User: The target is the STAS/SEC14 domain-containing protein from Polyangium, and the binder is a nanobody, with each chain numbered sequentially.
Target: MAGPTPGQRRQFGEQVAWTEAPNLFGMRLSGKVDGPSLGELVAYQVSFSAGKDHIFVLCDLSAVTGATIEARRVLQETRHTTAITHVCFGAKFTTRIFAEMVVRAARILGSSQPDMQILFFSTEAEARAYIAHARPPRRARRP
Starting nanobody, the first baseline: QVQLVESGGGLVQPGRSLRLSCAASGYTSALDLIAWYRQAPGKQRELVASILGVEITYYADSVKGRFTISRDNGKNTVYLQMNSLKPEDTAVYYCNVMMDDYWGQGTQVTVSS

A model of the two together, with the target as the first chain:
Amino acid sequence: MAGPTPGQRRQFGEQVAWTEAPNLFGMRLSGKVDGPSLGELVAYQVSFSAGKDHIFVLCDLSAVTGATIEARRVLQETRHTTAITHVCFGAKFTTRIFAEMVVRAARILGSSQPDMQILFFSTEAEARAYIAHARPPRRARRP
Amino acid sequence: QVQLVESGGGLVQPGRSLRLSCAASGYTSALDLIAWYRQAPGKQRELVASILGVEITYYADSVKGRFTISRDNGKNTVYLQMNSLKPEDTAVYYCNVMMDDYWGQGTQVTVSS
């Protein structure tokens, strides 16, 4: 089969997530993101990240219009043990500022790895080009 | 649903100061991300400043150094201190829980000689 192997695709309300081996977790968020849908999506992300030193999270934010208070709390309260680089695209300005402030809070509260990053690009092609040329952290893999 | 009431607007001369208040009632917490926006006639509403908790802030470049956003821990109130006001700061100012679609009436700030 030509091209990347399709990963597991799952849908949580209007939110879509998928995986691309070995270390890319993709998502597309749409509309006003609710707490239960986002919570299930994040649980899927945590499951994918288990046992890995680092993952990329490719986030399509082009169709996001808002987030419920419960969804905002999912973002703030989720603890991650894996180093994550969020590579986002298509975000409106307000969405970008919101996401940057949430990441800053997570670092201060210790709910994320200190080296968690969030990056913003205009298009999916630019975001994927970044991922293709990025040098993930060099860590000894556990047997 | 969160209800937000803006106050403190008025007519002032350039170089003067105003302090806007955003009093939230009902369903909100100190962890909510509260923002001030403004909309001048004929322009789109723009983000001016935002605060998460008491220390994590954002400012638009056009107001950085002149405006300060702050939050009163116990009073569920967010403030926007606006110093060195300019005619281009003239707008209706709104406060909102960031990424929410509810909007109040706002408070008018007019900076004119």
């Amino acid at each position: 089969m030509a091209g990347p192997t399709p990963g597991q695709r799952r849908q949580f309300g209007e939110q879509v997530a998928w995986t691309e081996a070995p270390n890319l977790f993709g998502m597309r968020l749409s509309g006003k993101v609710d707490g239960p849908s986002l919570g299930e999506l994040v649980a899927y992300q945590v499951s994918f990240s288990a046992g890995k030193d680092h993952i990329f999270v490719l986030c399509d934010l082009s169709a996001v219009t808002g987030a419920t208070i419960e969804a905002r709390r999912v973002l703030q309260e989720t603890r991650h043990t894996t180093a994550i680089t969020h590579v986002c695209f298509g975000a409106k300005f307000t969405t970008r500022i919101f996401a940057e402030m949430v990441v800053r809070a997570a670092r201060i509260l210790g709910s994320s790895q200190p080296d968690m990053q969030i990056l913003f690009f205009s298009t999916e092609a630019e975001a994927r080009a970044y991922i293709a040329h990025a040098r993930p952290p060099r860590r000894a893999r556990r047997p | 649903q969160v209800q937000l009431v803006e106050s403190g607007g008025g007519l002032v001369q350039p170089g003067r100061s105003l302090r806007l208040s955003c009093a939230a009632s009902g369903y909100t917490s100190a962890l909510d991300l509260i923002a001030w926006y403004r909309q001048a006639p004929g322009k789109q509403r723009e983000l001016v400043a935002s605060i998460l908790g008491v220390e994590i802030t954002y400012y638009a470049d056009s107001v950085k150094g002149r405006f300060t956003i702050s939050r009163d821990n116990g009073k569920n109130t967010v403030y926007l201190q606006m110093n060195s006001l300019k005619p281009e700061d003239t707008a209706v100012y709104y406060c909102n829980v960031m990424m929410d679609d509810y909007w109040g009436q706002g408070t008018q700030v007019t900076v004119s000689s």
The structures and binding outcomes discussed here are all computer estimates; none has been measured. The first mutant carries Asp32 to Arg. What does Asp32 do, and how does the mutant fare?

Reply: Asp32 sits in CDR1 and makes only slight contact with the target's Ile69 and Arg73. With arginine there, predicted affinity is much lower, so the baseline stays. The model finds no binding arrangement it trusts, which leaves no new contacts to read. The old contacts are too slight to explain so large a drop.

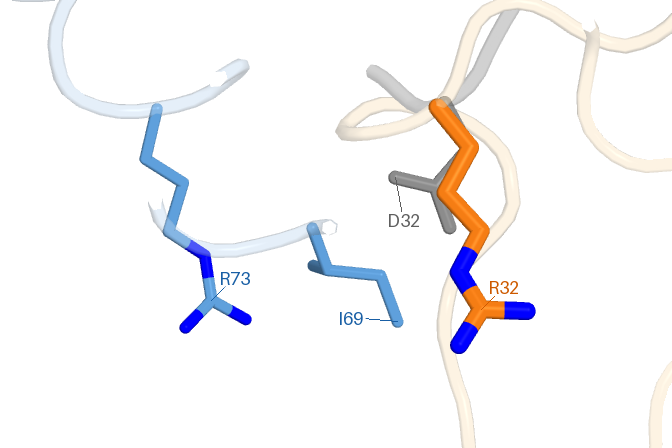
Binder swap Asp32 to Arg beside target Ile69 and Arg73, with the old side chain in gray, the new one in orange and the target's residues in blue. Throughout, dashed lines are the polar contacts of just the one model drawn; the text counts only contacts that most of the models share.

User: Next, a mutant with two swaps: Leu31 to Val in CDR1 and Met98 to Ile in CDR3. What do the old residues touch?

Reply: Leu31 lightly brushes the target's Gln76. Met98 does more: its side chain packs against Thr94, Ile97 and Phe98 of the target, and its backbone hydrogen-bonds to Arg72. Computed binding goes down sharply for the pair, and the baseline is unchanged. No reliable pose emerges. Both new side chains are still oily but shorter, so they may fill the surface less well; which swap matters more can't be told.

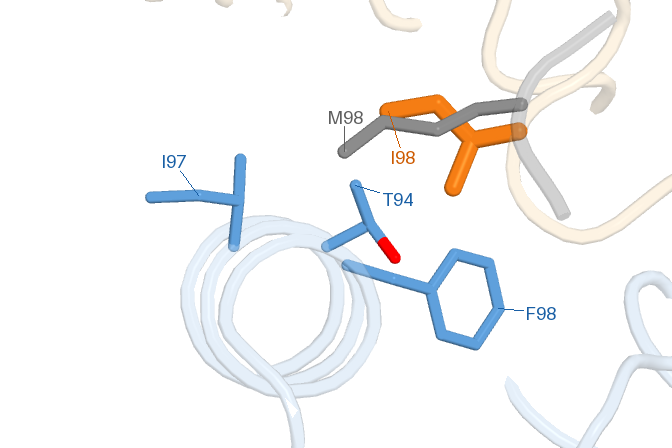
Binder swap Met98 to Ile, near target Thr94, Ile97 and Phe98.

User: What about Tyr27 to Gln in CDR1 together with Ser50 to Pro in CDR2?

Reply: Tyr27 has no lasting contact with the target, while Ser50 rests against target Met101. This mutant has lower predicted affinity, and the baseline holds. Gln27 also makes no lasting contact, and Pro50 still reaches Met101. The change shows up nearby: the binder's Ile56 loses Met101, Arg104 and Ala105, while Glu55 gains Arg104 and Ile108 and Thr57 gains Met101. Losing Ile56's oily contacts probably hurts, though neither swap can be singled out as the cause.

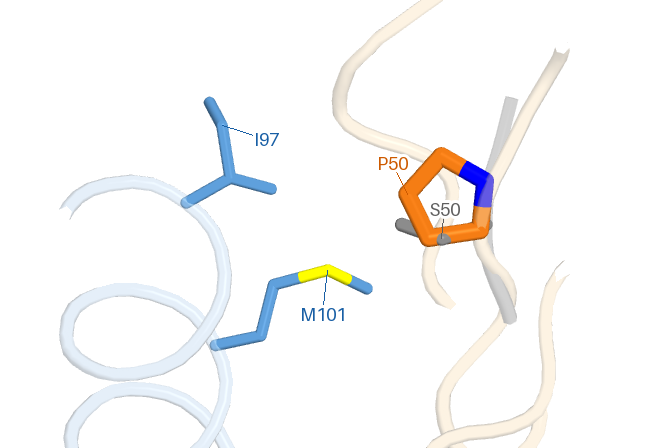
Binder swap Ser50 to Pro, near target Ile97 and Met101.

User: Now Tyr58 to Met, a single swap in CDR2. What is Tyr58's role?

Reply: It packs against the target's Phe93, Ile97 and Met101, an oily patch. Once it becomes methionine, computed binding falls a long way, and the baseline remains. The mutant has no dependable pose. Methionine is oily too, so the likely loss is the broad aromatic ring.

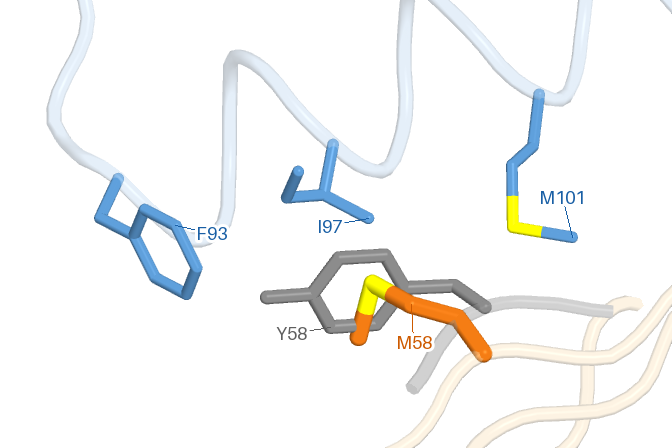
Binder swap Tyr58 to Met, facing target Phe93, Ile97 and Met101.

User: Take Ser50 to Tyr and Thr57 to Glu together, both in CDR2.

Reply: Ser50 touches target Met101, and Thr57 hydrogen-bonds to target Arg104 through its backbone. For this mutant, predicted affinity is far lower; the baseline stands. The model can't place it with confidence. Tyrosine is much larger than serine and may crowd the spot beside Met101, but the two swaps come together, so the blame can't be divided.

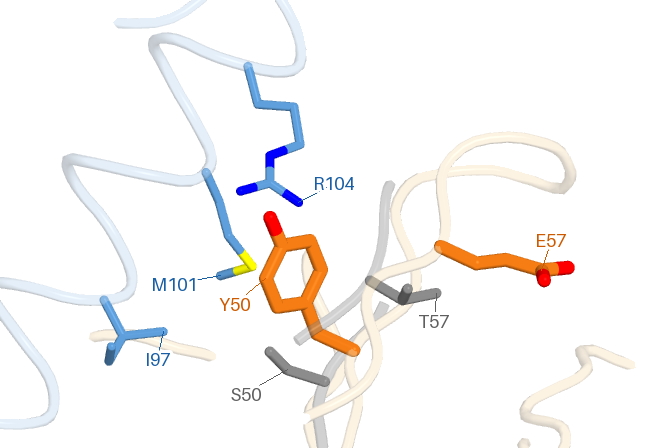
Binder swaps Ser50 to Tyr and Thr57 to Glu, near target Ile97, Met101 and Arg104.

User: And Ser29 to Arg in CDR1?

Reply: Ser29 makes slight contact with target Arg73. The arginine mutant shows computed binding going down, so the baseline is kept. Here there is a pose to inspect: Arg29 lies close to Arg73, and Leu31 now packs against target Gln76. Two positive charges side by side should repel, which probably outweighs the extra contact.

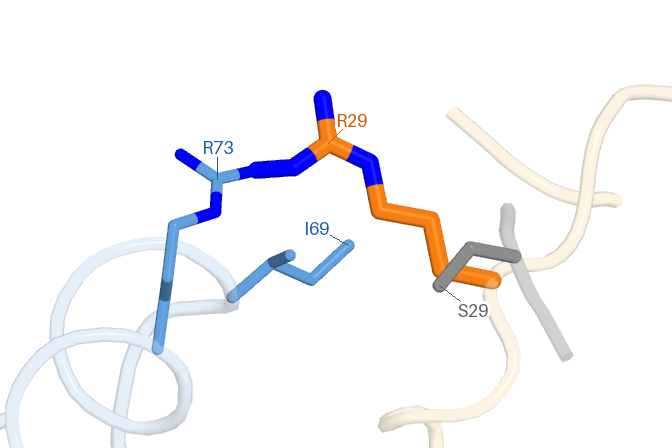
Binder swap Ser29 to Arg, near target Ile69 and Arg73.

User: Next come Asp32 to Ala in CDR1 and Asp100 to Glu in CDR3, in one mutant.

Reply: Asp32 has its slight contact with target Ile69 and Arg73; Asp100 forms a salt bridge with target Lys32. Predicted affinity is higher with both swaps, and this mutant becomes the baseline. Ala32 lightly touches Ile69 and Arg72, Glu100 keeps the salt bridge, and the binder's Leu52 now packs on Arg72. That added contact may help, but the pair alone doesn't show which swap earns the gain.

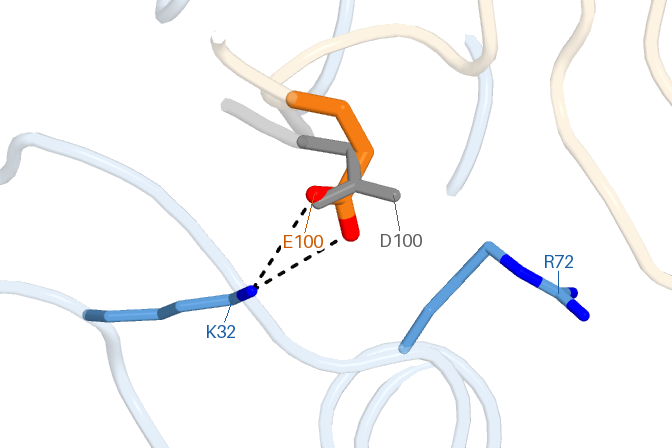
Binder swap Asp100 to Glu, near target Lys32 and Arg72.

User: On that new baseline, what does Leu31 to Met do?

Reply: In this baseline, Leu31 packs on target Arg73, and its backbone hydrogen-bonds to Arg72. Computed binding is lower for the methionine mutant, leaving the baseline in place. Met31 packs on Gln76 instead. The backbone of Met98 picks up a hydrogen bond to Arg72, but Leu52 loses Arg72 and Met99 loses Thr94. The lost packing probably costs more than the new bond returns.

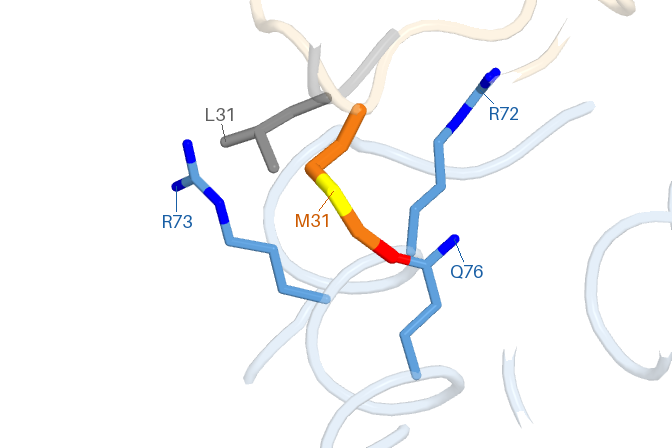
Binder swap Leu31 to Met, near target Arg72, Arg73 and Gln76.

User: Ile56 to Trp, in CDR2?

Reply: Ile56 packs against four target residues: Met101, Arg104, Ala105 and Ile108. Tryptophan there sends predicted affinity far down, and the baseline doesn't change. No trustworthy pose results. Tryptophan is oily as well, so its much greater bulk is the likelier problem.

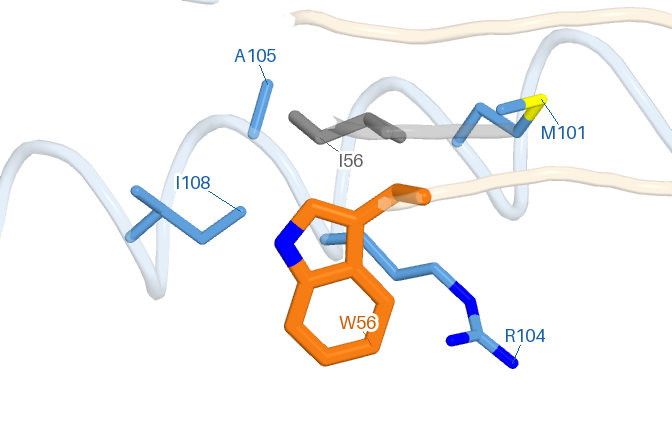
Binder swap Ile56 to Trp, against target Met101, Arg104, Ala105 and Ile108.

User: What if Glu100 goes back to Asp, with Ala32 kept?

Reply: Glu100 has the salt bridge with target Lys32. This mutant's computed binding is about the same, so the baseline stays as it is. Asp100 makes salt bridges with both Lys32 and Arg72, and the backbones of Met98 and Met99 gain hydrogen bonds to Arg72, while Leu52 loses its packing there. Either acid can serve, it seems. The comparison also suggests that the earlier gain came mostly from Asp32 to Ala, since it survives without Glu100.

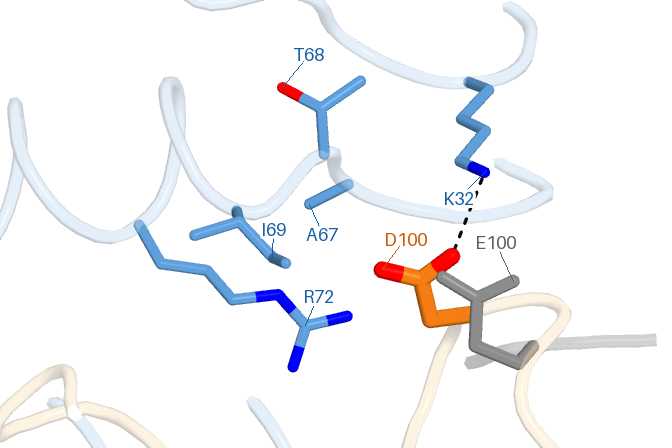
Binder swap Glu100 to Asp, with target Lys32 and Arg72 among the residues drawn.

User: Then Thr57 to Arg in CDR2 with Glu100 to Tyr in CDR3.

Reply: Thr57 offers its backbone hydrogen bond to target Arg104, and Glu100 its salt bridge to target Lys32. Predicted affinity drops steeply for the double mutant; the baseline survives. There is no pose worth reading. Arg57 would bring positive charge near Arg104, and Tyr100 can't form the salt bridge. Either could contribute, but nothing separates them.

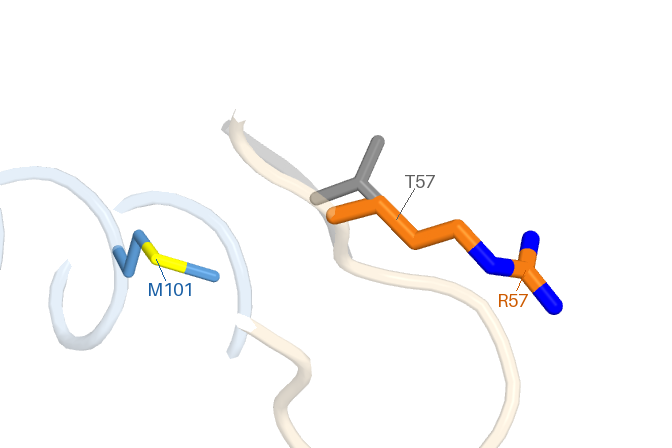
Binder swap Thr57 to Arg, near target Met101.

User: How about Ala32 to Ser along with Tyr58 to Met?

Reply: Ala32 only grazes target Ile69 and Arg72, whereas Tyr58 packs on Phe93, Ile97 and Met101. Computed binding is much lower, and the baseline is retained. Again the model gives no firm pose. Tyr58 to Met does similar damage alone on the starting design, so losing the aromatic ring probably matters here too. What Ser32 contributes stays unknown.

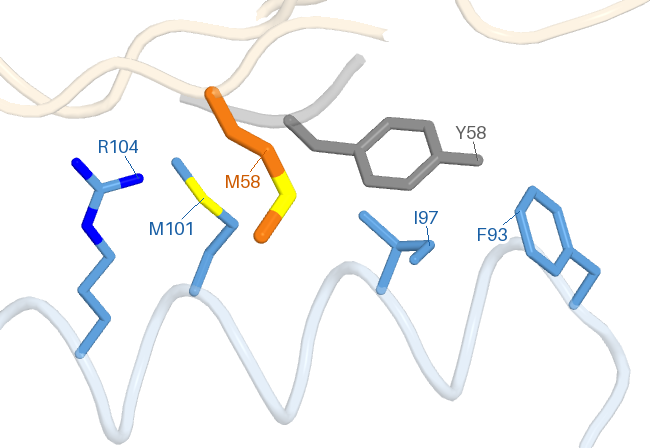
Binder swap Tyr58 to Met, near target Phe93, Ile97, Met101 and Arg104.

User: Leu33 to Ile, in CDR1?

Reply: Leu33 packs on target Phe98 and Met101. With isoleucine, predicted affinity rises, and this mutant is the new baseline. Ile33 packs on the same two residues, while Leu52 loses its contact with Arg72. The two side chains are equally oily and differ only in shape. The contact list doesn't explain the gain.

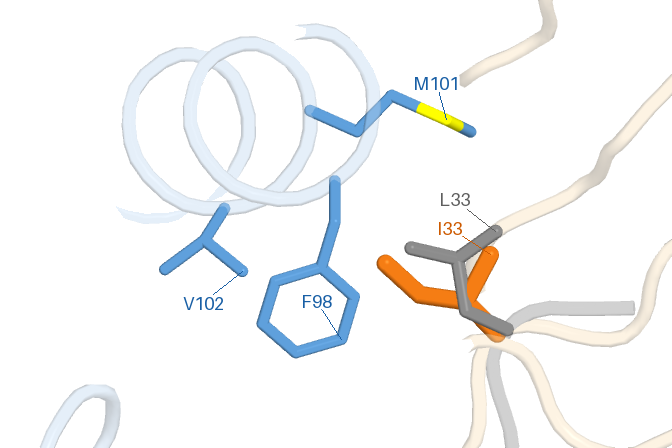
Binder swap Leu33 to Ile, near target Phe98, Met101 and Val102.

User: With Ile33 and Glu100 in place, consider Ala32 to Arg.

Reply: Ala32 barely reaches target Ile69. The arginine mutant has higher computed binding and takes over as the baseline. Arg32 packs on Ile69, and the framework residue Tyr37 gains a hydrogen bond to target Thr94, though Glu100 loses its salt bridge with Lys32. Arginine's longer side chain probably helps it cover Ile69. Yet arginine at this position fares far worse on the starting design, which has Leu33 and Asp100. Its value seems to depend on its surroundings, in a way the contacts don't explain.

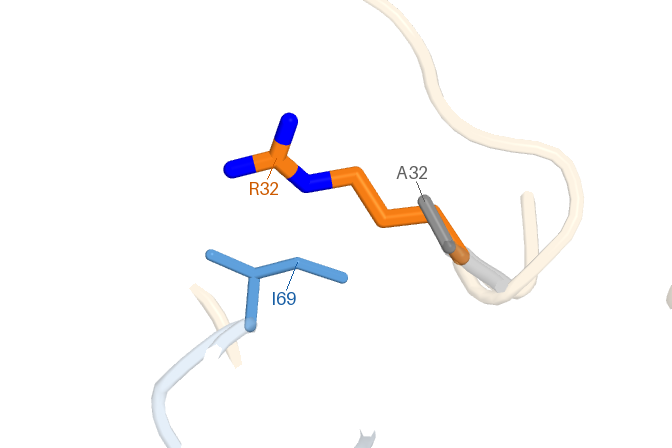
Binder swap Ala32 to Arg, near target Ile69.

User: Now Arg32 to Ser and Ile33 to Lys, side by side in CDR1.

Reply: Arg32 packs on target Ile69, and Ile33 on Phe98 and Met101. Predicted affinity is far lower with both replaced, so the baseline stays. The model commits to no pose. Lys33 would put a charge against an oily surface, a probable penalty, but the share due to Ser32 can't be separated.

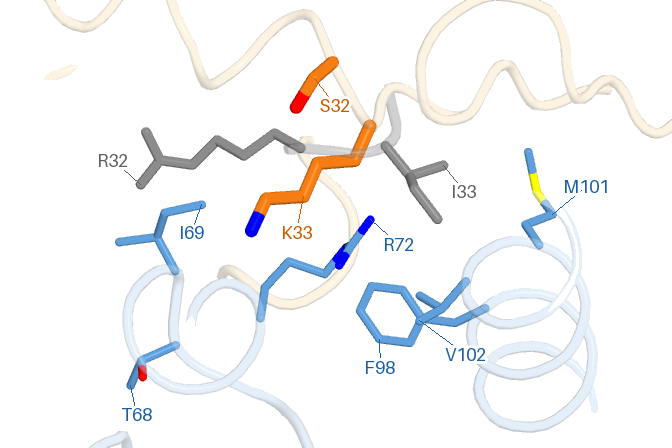
Binder swaps Arg32 to Ser and Ile33 to Lys, laid onto the earlier design's pose near target Ile69, Phe98 and Met101.

User: Ile51 to Tyr, in CDR2?

Reply: Ile51 has just a faint contact with target Met101. Even so, computed binding goes down heavily with tyrosine, and the baseline is unaltered. No solid pose appears. Tyrosine is larger and more polar than isoleucine, so it may not fit, but the faint original contact doesn't account for the size of the drop.

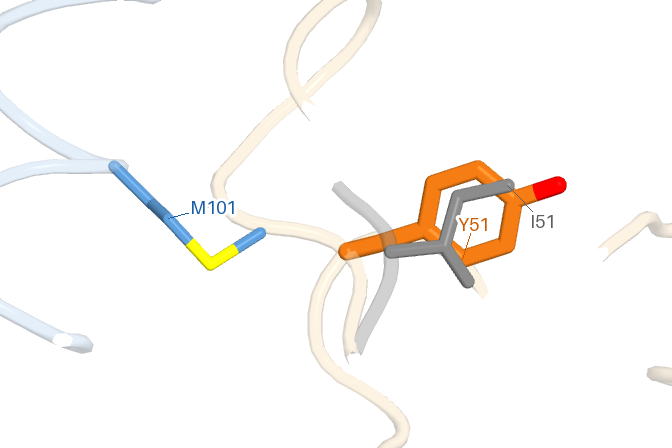
Binder swap Ile51 to Tyr, laid onto the earlier design's pose near target Met101.

User: And its neighbor, Leu52 to Tyr?

Reply: Leu52 packs on target Met101 and Ala105. The tyrosine mutant's predicted affinity is much lower, so the baseline remains. Its pose is not reliable. A bulkier side chain with a polar hydroxyl probably suits this oily spot less well than leucine.

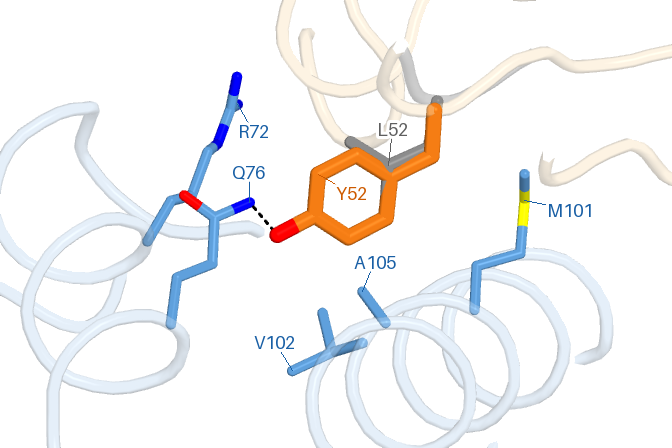
Binder swap Leu52 to Tyr, near target Met101 and Ala105.

User: Which design is best overall, and how does it differ from the start?

Reply: The best is the mutant that brings in Arg32 alongside Ile33 and Glu100. Against the starting design, it carries Asp32 to Arg, Leu33 to Ile and Asp100 to Glu, and its predicted affinity is much higher.
Best design: QVQLVESGGGLVQPGRSLRLSCAASGYTSALRIIAWYRQAPGKQRELVASILGVEITYYADSVKGRFTISRDNGKNTVYLQMNSLKPEDTAVYYCNVMMEDYWGQGTQVTVSS

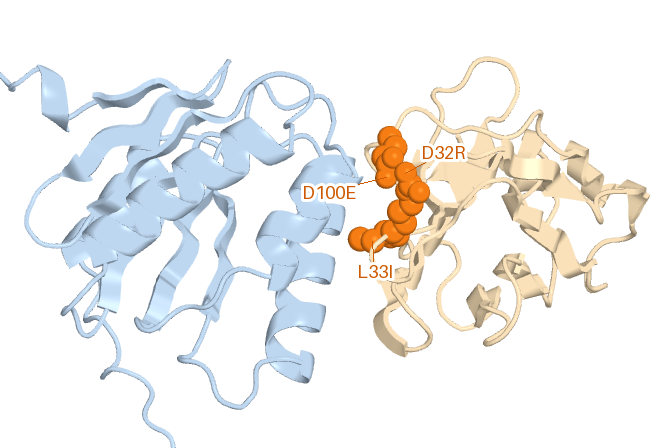
The whole final complex, with the target in pale blue, the binder in pale orange and the side chains that differ from the start as orange spheres.

User: So what does this target want from a binder?

Reply: The predictions favor an oily binder surface against the target's helix residues Phe93, Ile97, Phe98, Met101 and Ala105. In CDR2, that means keeping Tyr58 for its aromatic ring, and Ile56 and Leu52 as mid-sized oily side chains. Large aromatics at 51, 52 and 56 each do badly alone. Ser50 is best left small, though both of its replacements come with a second swap. Thr57's backbone bond to Arg104 also looks worth keeping, with the same doubt.

In CDR1, isoleucine is favored over leucine at 33, and leucine over methionine at 31. Position 32 favors alanine over aspartate, then arginine once Ile33 and Glu100 are present. Position 29 is better without a positive charge, given Arg73 nearby.

In CDR3, Met98 and Met99 pack around Thr94 and Phe98. Met98 is changed only alongside Leu31, and Met99 never, so their importance is inferred. At 100, aspartate and glutamate come out about equal, and the best design no longer shows the salt bridge to Lys32, so that bond seems helpful at most, not essential.